# Ranking variants of an antibody Fv against a Halolamina pyrophosphohydrolase

The target was the pyrimidine (deoxy)nucleoside triphosphate pyrophosphohydrolase from Halolamina.

Target sequence: MSRQFAVTQKAVLFGPERRLLLLENEAGVWELPGGQLHTGEQPVPGLQRAIRETTGLDASVDGPILNSAWEIDEGGAFAAVYRARSPTEQATLAGDHVRAVWLAPDEALERDLNSTQKRAIELAGDS

Starting Fv, with the heavy chain (HC) and light chain (LC) each numbered sequentially: VH: EVQLVQSGAEVKKPGASVKVSCKASGYNFNLRYIHWVRQAPGQGLEWIGGISPLEGRIKYRRKFQGRVTMTADTSTSTVYMELSSLRSEDTAVYYCTRPLTGTDFDNDDYWGQGTLVTVSS VL: DVQVTQSPSSLSASVGDRVTITCRSSQSLGSSSSSGYFSWYLHKPGKAPQLLIYGASNRASGVPDRFSGSGSGTDFTLTISSLQPEDFATYYCLQLRRRTLTFGQGTKVEIK

This is the structural model for those sequences.
């Protein structure tokens, strides 16, 4: 049986005040909003669903910024990161995230994010 | 490869303190919580607390609040757990661990080899 | 404060037996399948705990197919479909919530 990639999608999600959203999960890890792509979903609708499920926000997705892939124990992981916009910063957390903060890009880069997420924030802020 | 290497066994008298180290390698030390877990003879696994090296965020199990201090030295990638006012009931093997983060990219955890702390008169 | 109740506390079994161990958490991990903060460990004397199952149902690297996990919300189960000689050990469930680790009391699986 050939190994497969798990696909996850994340957003550098800007609110109306040019701040982006970071979420803290149950393990205390900071990450960009998003989630796994389900079979049968197209990328943009899947990302919008994941953001709505975790934050209650209706995001407009502008486009991909970068992607990355690597091996994991049960195959591979593929991540795609998009620039997105929310009409409001009023998030209602659901699922496994415990805190949400809206930060200017420079402030967000001071958080303990992985290099893929930091690179995505940098790229999204340069436009 | 991720490794957590702990300091060696300790023998202490009641009322003393012990400080156990856990040196991490093979990953970005600042990005992950390190937790401490112990097992006393005949007992189950017991969480003591956890620390985030970069943010300095610490959470202790209520039972240990006031007796435990956790610190991190980012220059050496080392976490320390100090337990004071030792009692015979604190005799245990102490483990540091870097548990799963619950993200899609992290599906394994890592444990130190364990440090036996013996508290006896 | 989360409590995790594990049962049974011990059991005796023979090689080839099907073994089932359960854990119940006093608090749910939320409303989604991201019960990914629930895991099962094997622990033998003199060794560090070994991760068997993460995310309630995913086998960790190198863990044989005979180990399976299931459950969501508050009720979780570890099943060993055909017990092997190396499986005699103590098993723990673990819930991670709000940066807190909560272990079940453990289940000692002994040879009959």
């Amino acid at each position: 049986m050939s190994r497969q990639f798990a696909v996850t999608q994340k957003a550098v999600l800007f609110g109306p005040e040019r701040r982006l959203l970071l979420l803290e999960n149950e393990a205390g890890v900071w990450e960009l909003p998003g989630g796994q792509l389900h079979t049968g979903e197209q990328p943009v609708p899947g990302l919008q669903r994941a953001i709505r499920e975790t934050t209650g926000l209706d995001a407009s997705v502008d486009g991909p910024i970068l992607n990355s892939a690597w091996e994991i124990d049960e195959g591979g992981a593929f991540a795609a990161v998009y620039r997105a916009r929310s009409p409001t910063e009023q998030a209602t957390l659901a699922g496994d995230h415990v805190r949400a903060v809206w930060l200017a890009p420079d402030e967000a880069l001071e958080r303990d994010l992985n290099s893929t997420q930091k690179r995505a924030i940098e790229l999204a802020g340069d436009s | 490869e991720v490794q957590l290497v702990q300091s060696g066994a300790e023998v202490k008298k009641p009322g003393a303190s012990v400080k156990v180290s856990c040196k991490a390698s093979g990953y970005n030390f600042n990005l992950r919580y390190i937790h401490w877990v112990r097992q006393a003879p005949g007992q189950g696994l017991e969480w003591i607390g956890g620390i985030s090296p970069l943010e300095g965020r610490i959470k202790y199990r209520r039972k240990f609040q006031g007796r435990v201090t956790m610190t991190a030295d980012t220059s050496t990638s080392t976490v320390y757990m100090e337990l004071s006012s030792l009692r015979s009931e604190d005799t245990a093997v102490y483990y540091c661990t870097r548990p799963l983060t619950g993200t899609d990219f992290d599906n394994d955890d890592y444990w130190g080899q364990g440090t036996l702390v013996t508290v006896s008169s | 404060d989360v409590q995790v109740t594990q049962s049974p506390s011990s059991l005796s079994a023979s090689v080839g037996d099907r073994v089932t161990i359960t854990c119940r958490s006093s608090q749910s991990l939320g409303s989604s399948s991201s019960s990914g903060y629930f895991s099962w460990y094997l622990h033998k004397p003199g060794k560090a705990p070994q991760l068997l199952i993460y995310g309630a149902s995913n086998r960790a690297s190198g863990v044989p197919d005979r180990f399976s996990g299931s459950g969501s919300g508050t009720d979780f189960t570890l099943t060993i479909s055909s017990l092997q000689p190396e499986d005699f050990a103590t098993y723990y469930c673990l819930q991670l919530r709000r940066r807190t680790l909560t272990f079940g009391q453990g289940t000692k699986v002994e040879i009959k």

All structures and all shifts in binding described here were computed predictions, and none was checked by experiment.

## 1. HC D108->N

The first mutant, HC D108->N in CDR-H3, had a positive predicted effect. The aspartate had sat near target D73, putting negative charges close together. The similarly sized but neutral asparagine only grazed D73, so relief of that repulsion was the likely benefit. HC T103 also gained a hydrogen bond to target E31. This mutant became the parent sequence, meaning the best design so far and the basis for the next comparison.

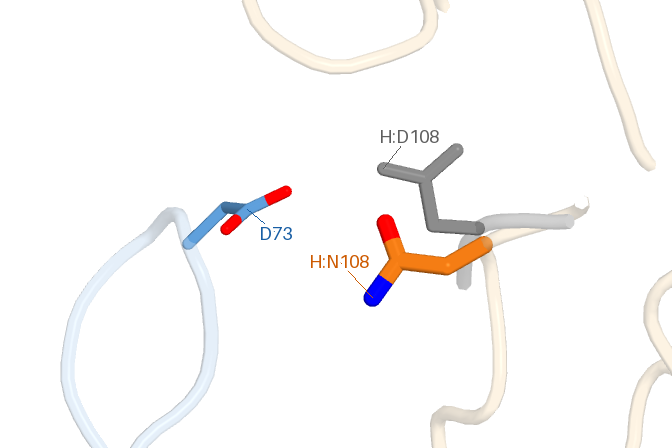
HC D108->N beside target D73, with the old side chain in gray, the new one in orange and the target in blue. In every panel, a dashed line is a polar contact in that particular model; some don't hold up in repeat predictions, and the text doesn't count them.

## 2. HC T101->L

For HC T101->L, also in CDR-H3, the predicted effect was strongly negative. Threonine had rested against target A27 and V29, whereas the leucine mutant could not be placed reliably on the target. The longer side chain may have been too bulky for that spot, although there were no trustworthy new contacts to inspect. Threonine stayed.

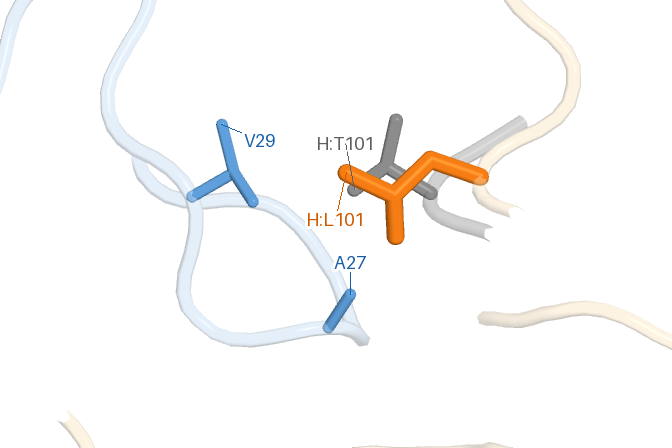
HC T101->L overlaid on the parent's pose, with target A27 and V29.

## 3. LC L96->I

LC L96->I in CDR-L3 came out negative in the prediction and was dropped. Both side chains touched target A27, and LC F-free CDR-L1 neighbor Y37 now reached it too. The losses were farther away: HC L31 left target L113 and N114, and HC E55 stopped packing against target D112. Isoleucine branches at the beta carbon, next to the backbone, and that shape may have shifted how the whole Fv sat.

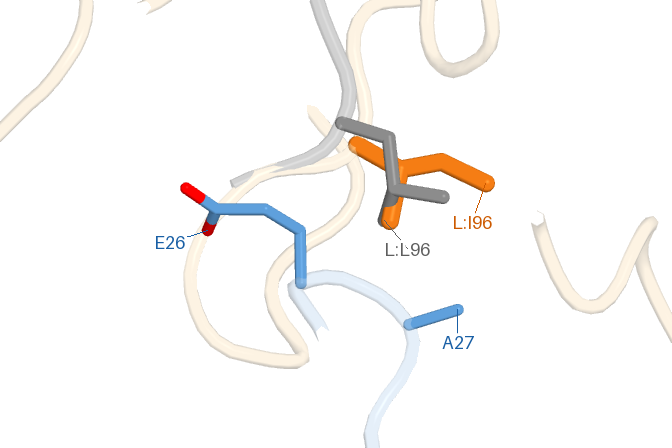
LC L96->I next to target E26 and A27.

## 4. LC R98->F

A large negative effect was predicted for LC R98->F in CDR-L3. The arginine residue had hydrogen bonded through its backbone to target E26, and the mutant gave no dependable bound structure. Phenylalanine has the same backbone groups, so those bonds alone did not explain the result. Plausibly, a flexible, positive side chain suited the acidic E26 better than a hydrophobic ring. The parent sequence kept arginine.

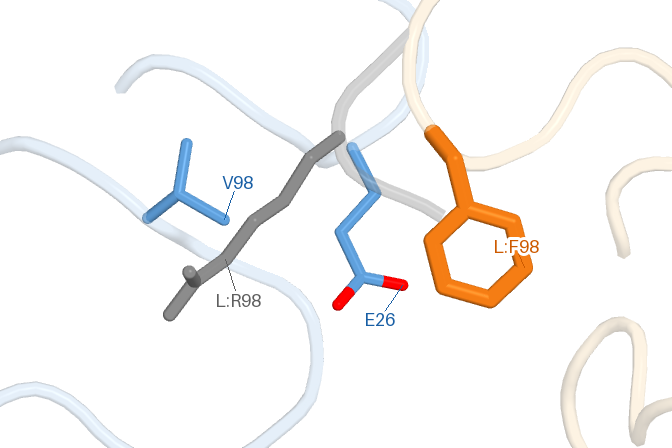
LC R98->F with target E26 and V98.

## 5. HC F105->I

The predicted effect of HC F105->I in CDR-H3 was sharply negative. Phenylalanine had nestled among target A6, T8, Q36, I72 and A77, but with isoleucine the binding arrangement became uncertain. Both residues are hydrophobic, which suggested a problem of shape: the shorter, beta-branched side chain may have fitted this patch poorly. The change was rejected.

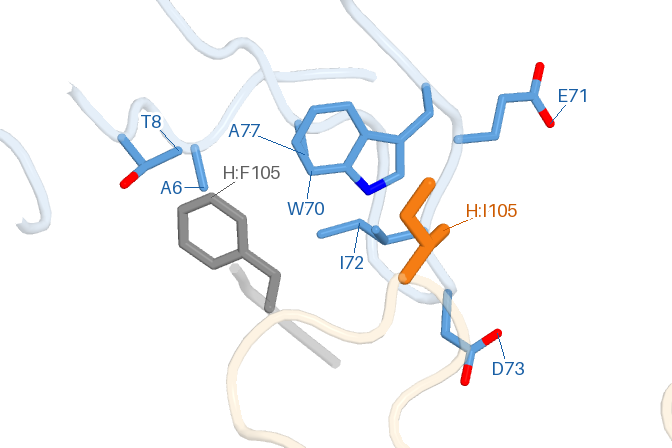
HC F105->I overlaid on the parent's pose, among target residues including A6, T8, I72 and A77.

## 6. LC L96->V

LC L96->V had a strongly negative predicted effect, larger than that of isoleucine. Valine still touched target A27, but HC T101 lost its own contact with A27, and HC T103 lost its hydrogen bond to target E31. Both beta-branched replacements had thus preserved the local contact while disturbing the heavy chain. Leucine, which was retained, probably helped position other parts of the interface.

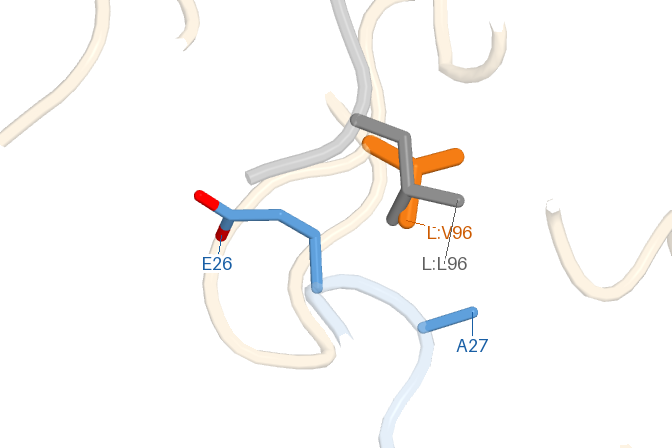
LC L96->V next to target E26 and A27.

## 7. HC N28->G

With HC N28->G in CDR-H1, the predicted effect was positive. Neither residue made a lasting contact with the target, but the neighboring contacts rearranged. HC L31 came away from target D112, L113 and N114, while HC R32 packed against target V29 and engaged target D112 with a salt bridge and a hydrogen bond to its backbone. Glycine permits backbone angles that most residues disfavor, which may have let the loop present its arginine to the acid. The change entered the parent sequence.

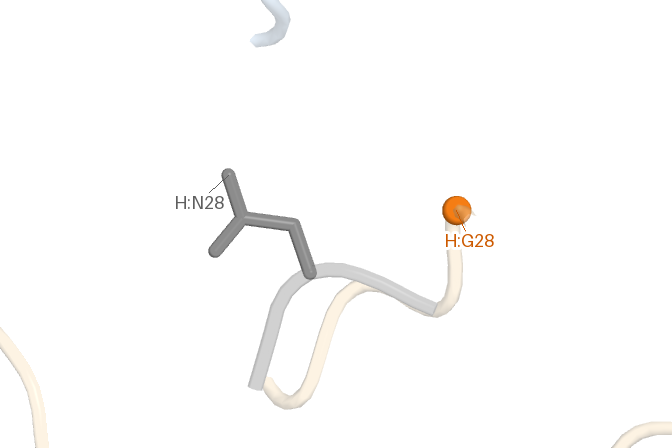
HC N28->G with the earlier binder overlaid on the new pose and no target residue near enough to draw.

## 8. HC G28->S, HC Y33->P and LC L96->I

Combining HC G28->S, HC Y33->P and LC L96->I gave a negative predicted effect. Serine, like glycine, had no stable target contact. HC Y33 had leaned on target G28, while proline only brushed target A27, G28 and V29. LC I96 kept the contact with A27.

CDR-H1 also reverted: HC R32 lost target V29 and D112, and HC L31 returned to target D112, L113 and N114. That fitted a role for the glycine, but LC L96->I had already been unfavorable alone, so the blame could not be apportioned. The parent sequence stayed as it was.

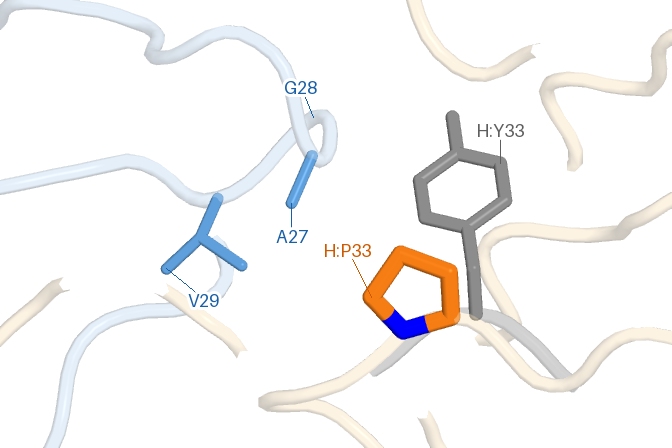
HC Y33->P facing target A27, G28 and V29.

## 9. HC L54->I

HC L54->I in CDR-H2 was predicted to be roughly neutral. Isoleucine lay against target D112 just as leucine had, and no other contacts changed. Unlike LC position 96, this site seemed indifferent to where the side chain branched. With no clear gain, the mutant did not replace the parent sequence.

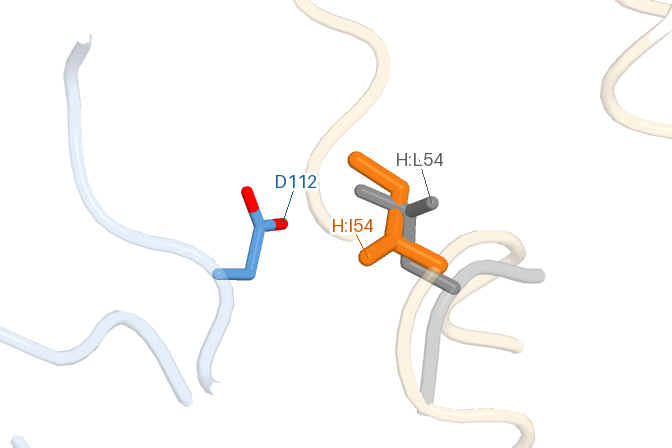
HC L54->I against target D112.

## 10. HC D104->L

The prediction for HC D104->L in CDR-H3 was strongly negative. Aspartate had hydrogen bonded to target N114 and, through its backbone, to target W70. Leucine made neither bond and settled against target T8. Next door, HC F105 gained target W70 but lost Q36 and I72. The small polar residue probably anchored the loop in a way that hydrophobic packing could not replace, and it was kept.

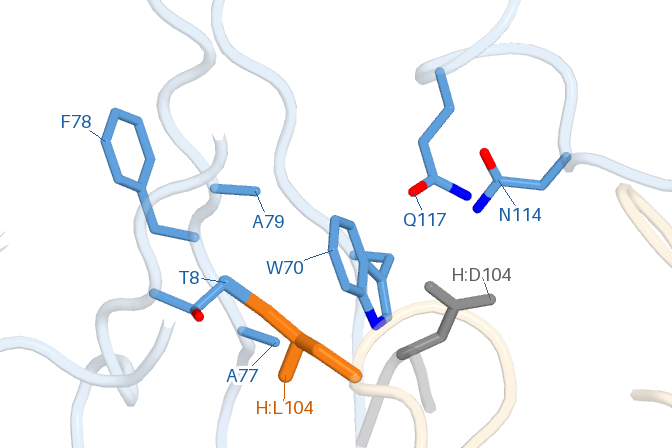
HC D104->L among target residues including T8, W70, N114 and Q117.

## 11. HC E55->A

HC E55->A in CDR-H2 had a negative predicted effect. Glutamate had packed against target D112 and hydrogen bonded to target W30 and the D112 backbone, whereas alanine held no consistent contact. The salt bridge from HC R32 to D112 disappeared too. New contacts from HC D104 to target W70, HC F105 to target V7 and LC Y37 to target D96 did not compensate. Glutamate stayed, its interactions apparently outweighing any cost of sitting near another acid.

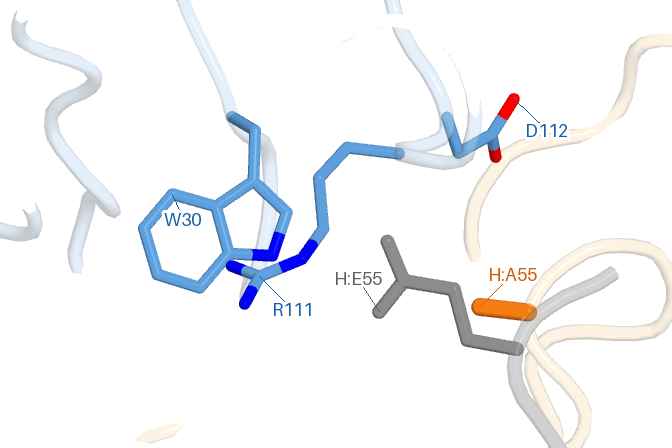
HC E55->A with target W30, R111 and D112.

## 12. HC Y33->P, HC L54->I and LC Y37->F

Together, HC Y33->P, HC L54->I and LC Y37->F produced a positive predicted effect. HC P33 rested on target V29 where tyrosine had touched target G28, and HC I54 maintained the contact with target D112. In CDR-L1, LC F37 lacked the hydroxyl and lost the hydrogen bond to target N25, but kept its packing against target N25, E26 and D96 and added A27.

Elsewhere, HC R57 gained a hydrogen bond to the backbone of target G28, HC F105 reached target V7, and LC L29 met target E26, while HC R32 left target V29. The smaller side chains may have let the target's 25–29 segment seat more closely. No single change could be credited, since only HC L54->I had been tried alone, with little effect. All three were carried forward.

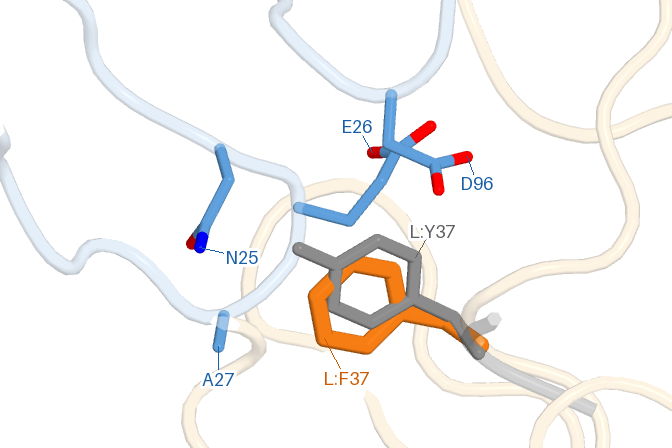
LC Y37->F beside target N25, E26, A27 and D96.

## 13. HC D104->F

HC D104->F drew a strongly negative prediction and was discarded. Aspartate had hydrogen bonded to target W70 and N114 and packed against the latter, while phenylalanine yielded no convincing model of the complex. Taken with the leucine mutant, this suggested that the site could not accept a larger hydrophobic group in place of its polar partner.

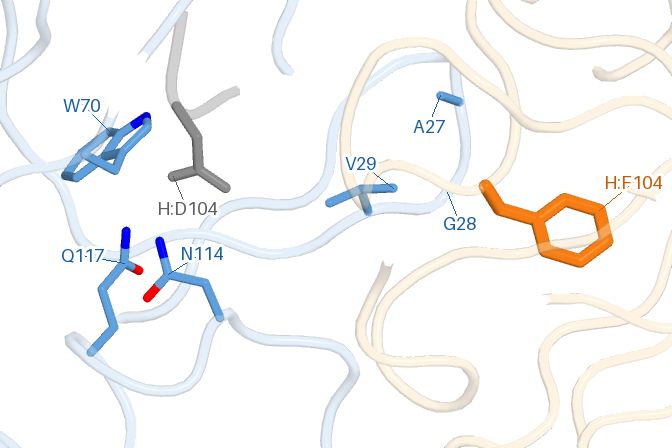
HC D104->F overlaid on the parent's pose, with target residues including W70, N114 and Q117.

## 14. HC F105->L

Predicted binding was about unchanged by HC F105->L. Leucine retained target A6, T8, Q36 and A77 but gave up V7 and I72, and HC N108 lost a hydrogen bond it had by then formed to target D73. An aromatic ring therefore seemed unnecessary. The contrast with isoleucine pointed to branching, although that mutant came from an earlier parent sequence. Phenylalanine remained.

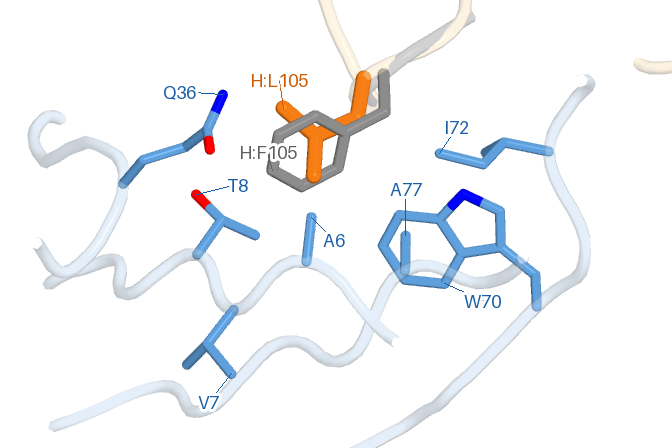
HC F105->L among target A6, V7, T8, Q36, W70, I72 and A77.

## The best design and what the predictions favored

Mutant 12 was the best overall, with predicted binding far better than the start. It carried HC N28->G, Y33->P, L54->I and D108->N, plus LC Y37->F.

Final Fv: VH: EVQLVQSGAEVKKPGASVKVSCKASGYGFNLRPIHWVRQAPGQGLEWIGGISPIEGRIKYRRKFQGRVTMTADTSTSTVYMELSSLRSEDTAVYYCTRPLTGTDFDNNDYWGQGTLVTVSS VL: DVQVTQSPSSLSASVGDRVTITCRSSQSLGSSSSSGFFSWYLHKPGKAPQLLIYGASNRASGVPDRFSGSGSGTDFTLTISSLQPEDFATYYCLQLRRRTLTFGQGTKVEIK

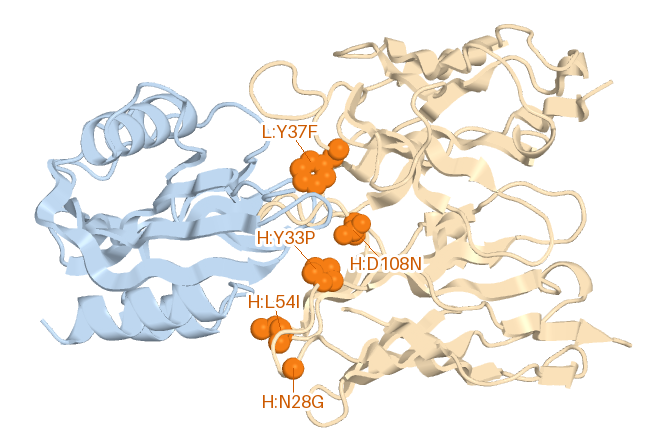
The final complex, with the target in pale blue, the binder in pale orange and side chains that differ from the start as orange spheres.

In CDR-H3, the predictions favored a compact threonine at HC 101 against target V29, aspartate at HC 104 facing target W70 and N114, and phenylalanine or leucine at HC 105 for the patch around target A6, T8 and A77. Near target D73, HC 108 did better as a neutral amide.

Around target D112, they favored HC R32 as a charge partner, apparently helped by glycine at HC 28, along with glutamate at HC 55 and either leucine or isoleucine at HC 54. Along the target's 25–29 segment, they preferred leucine at LC 96 and arginine at LC 98, while HC P33 and LC F37 were supported only as part of a combination.

The changes to avoid, by these predictions, were larger hydrophobic residues at HC 101 and 104, beta-branching at HC 105 and LC 96, phenylalanine at LC 98, and trimming HC 55 to alanine.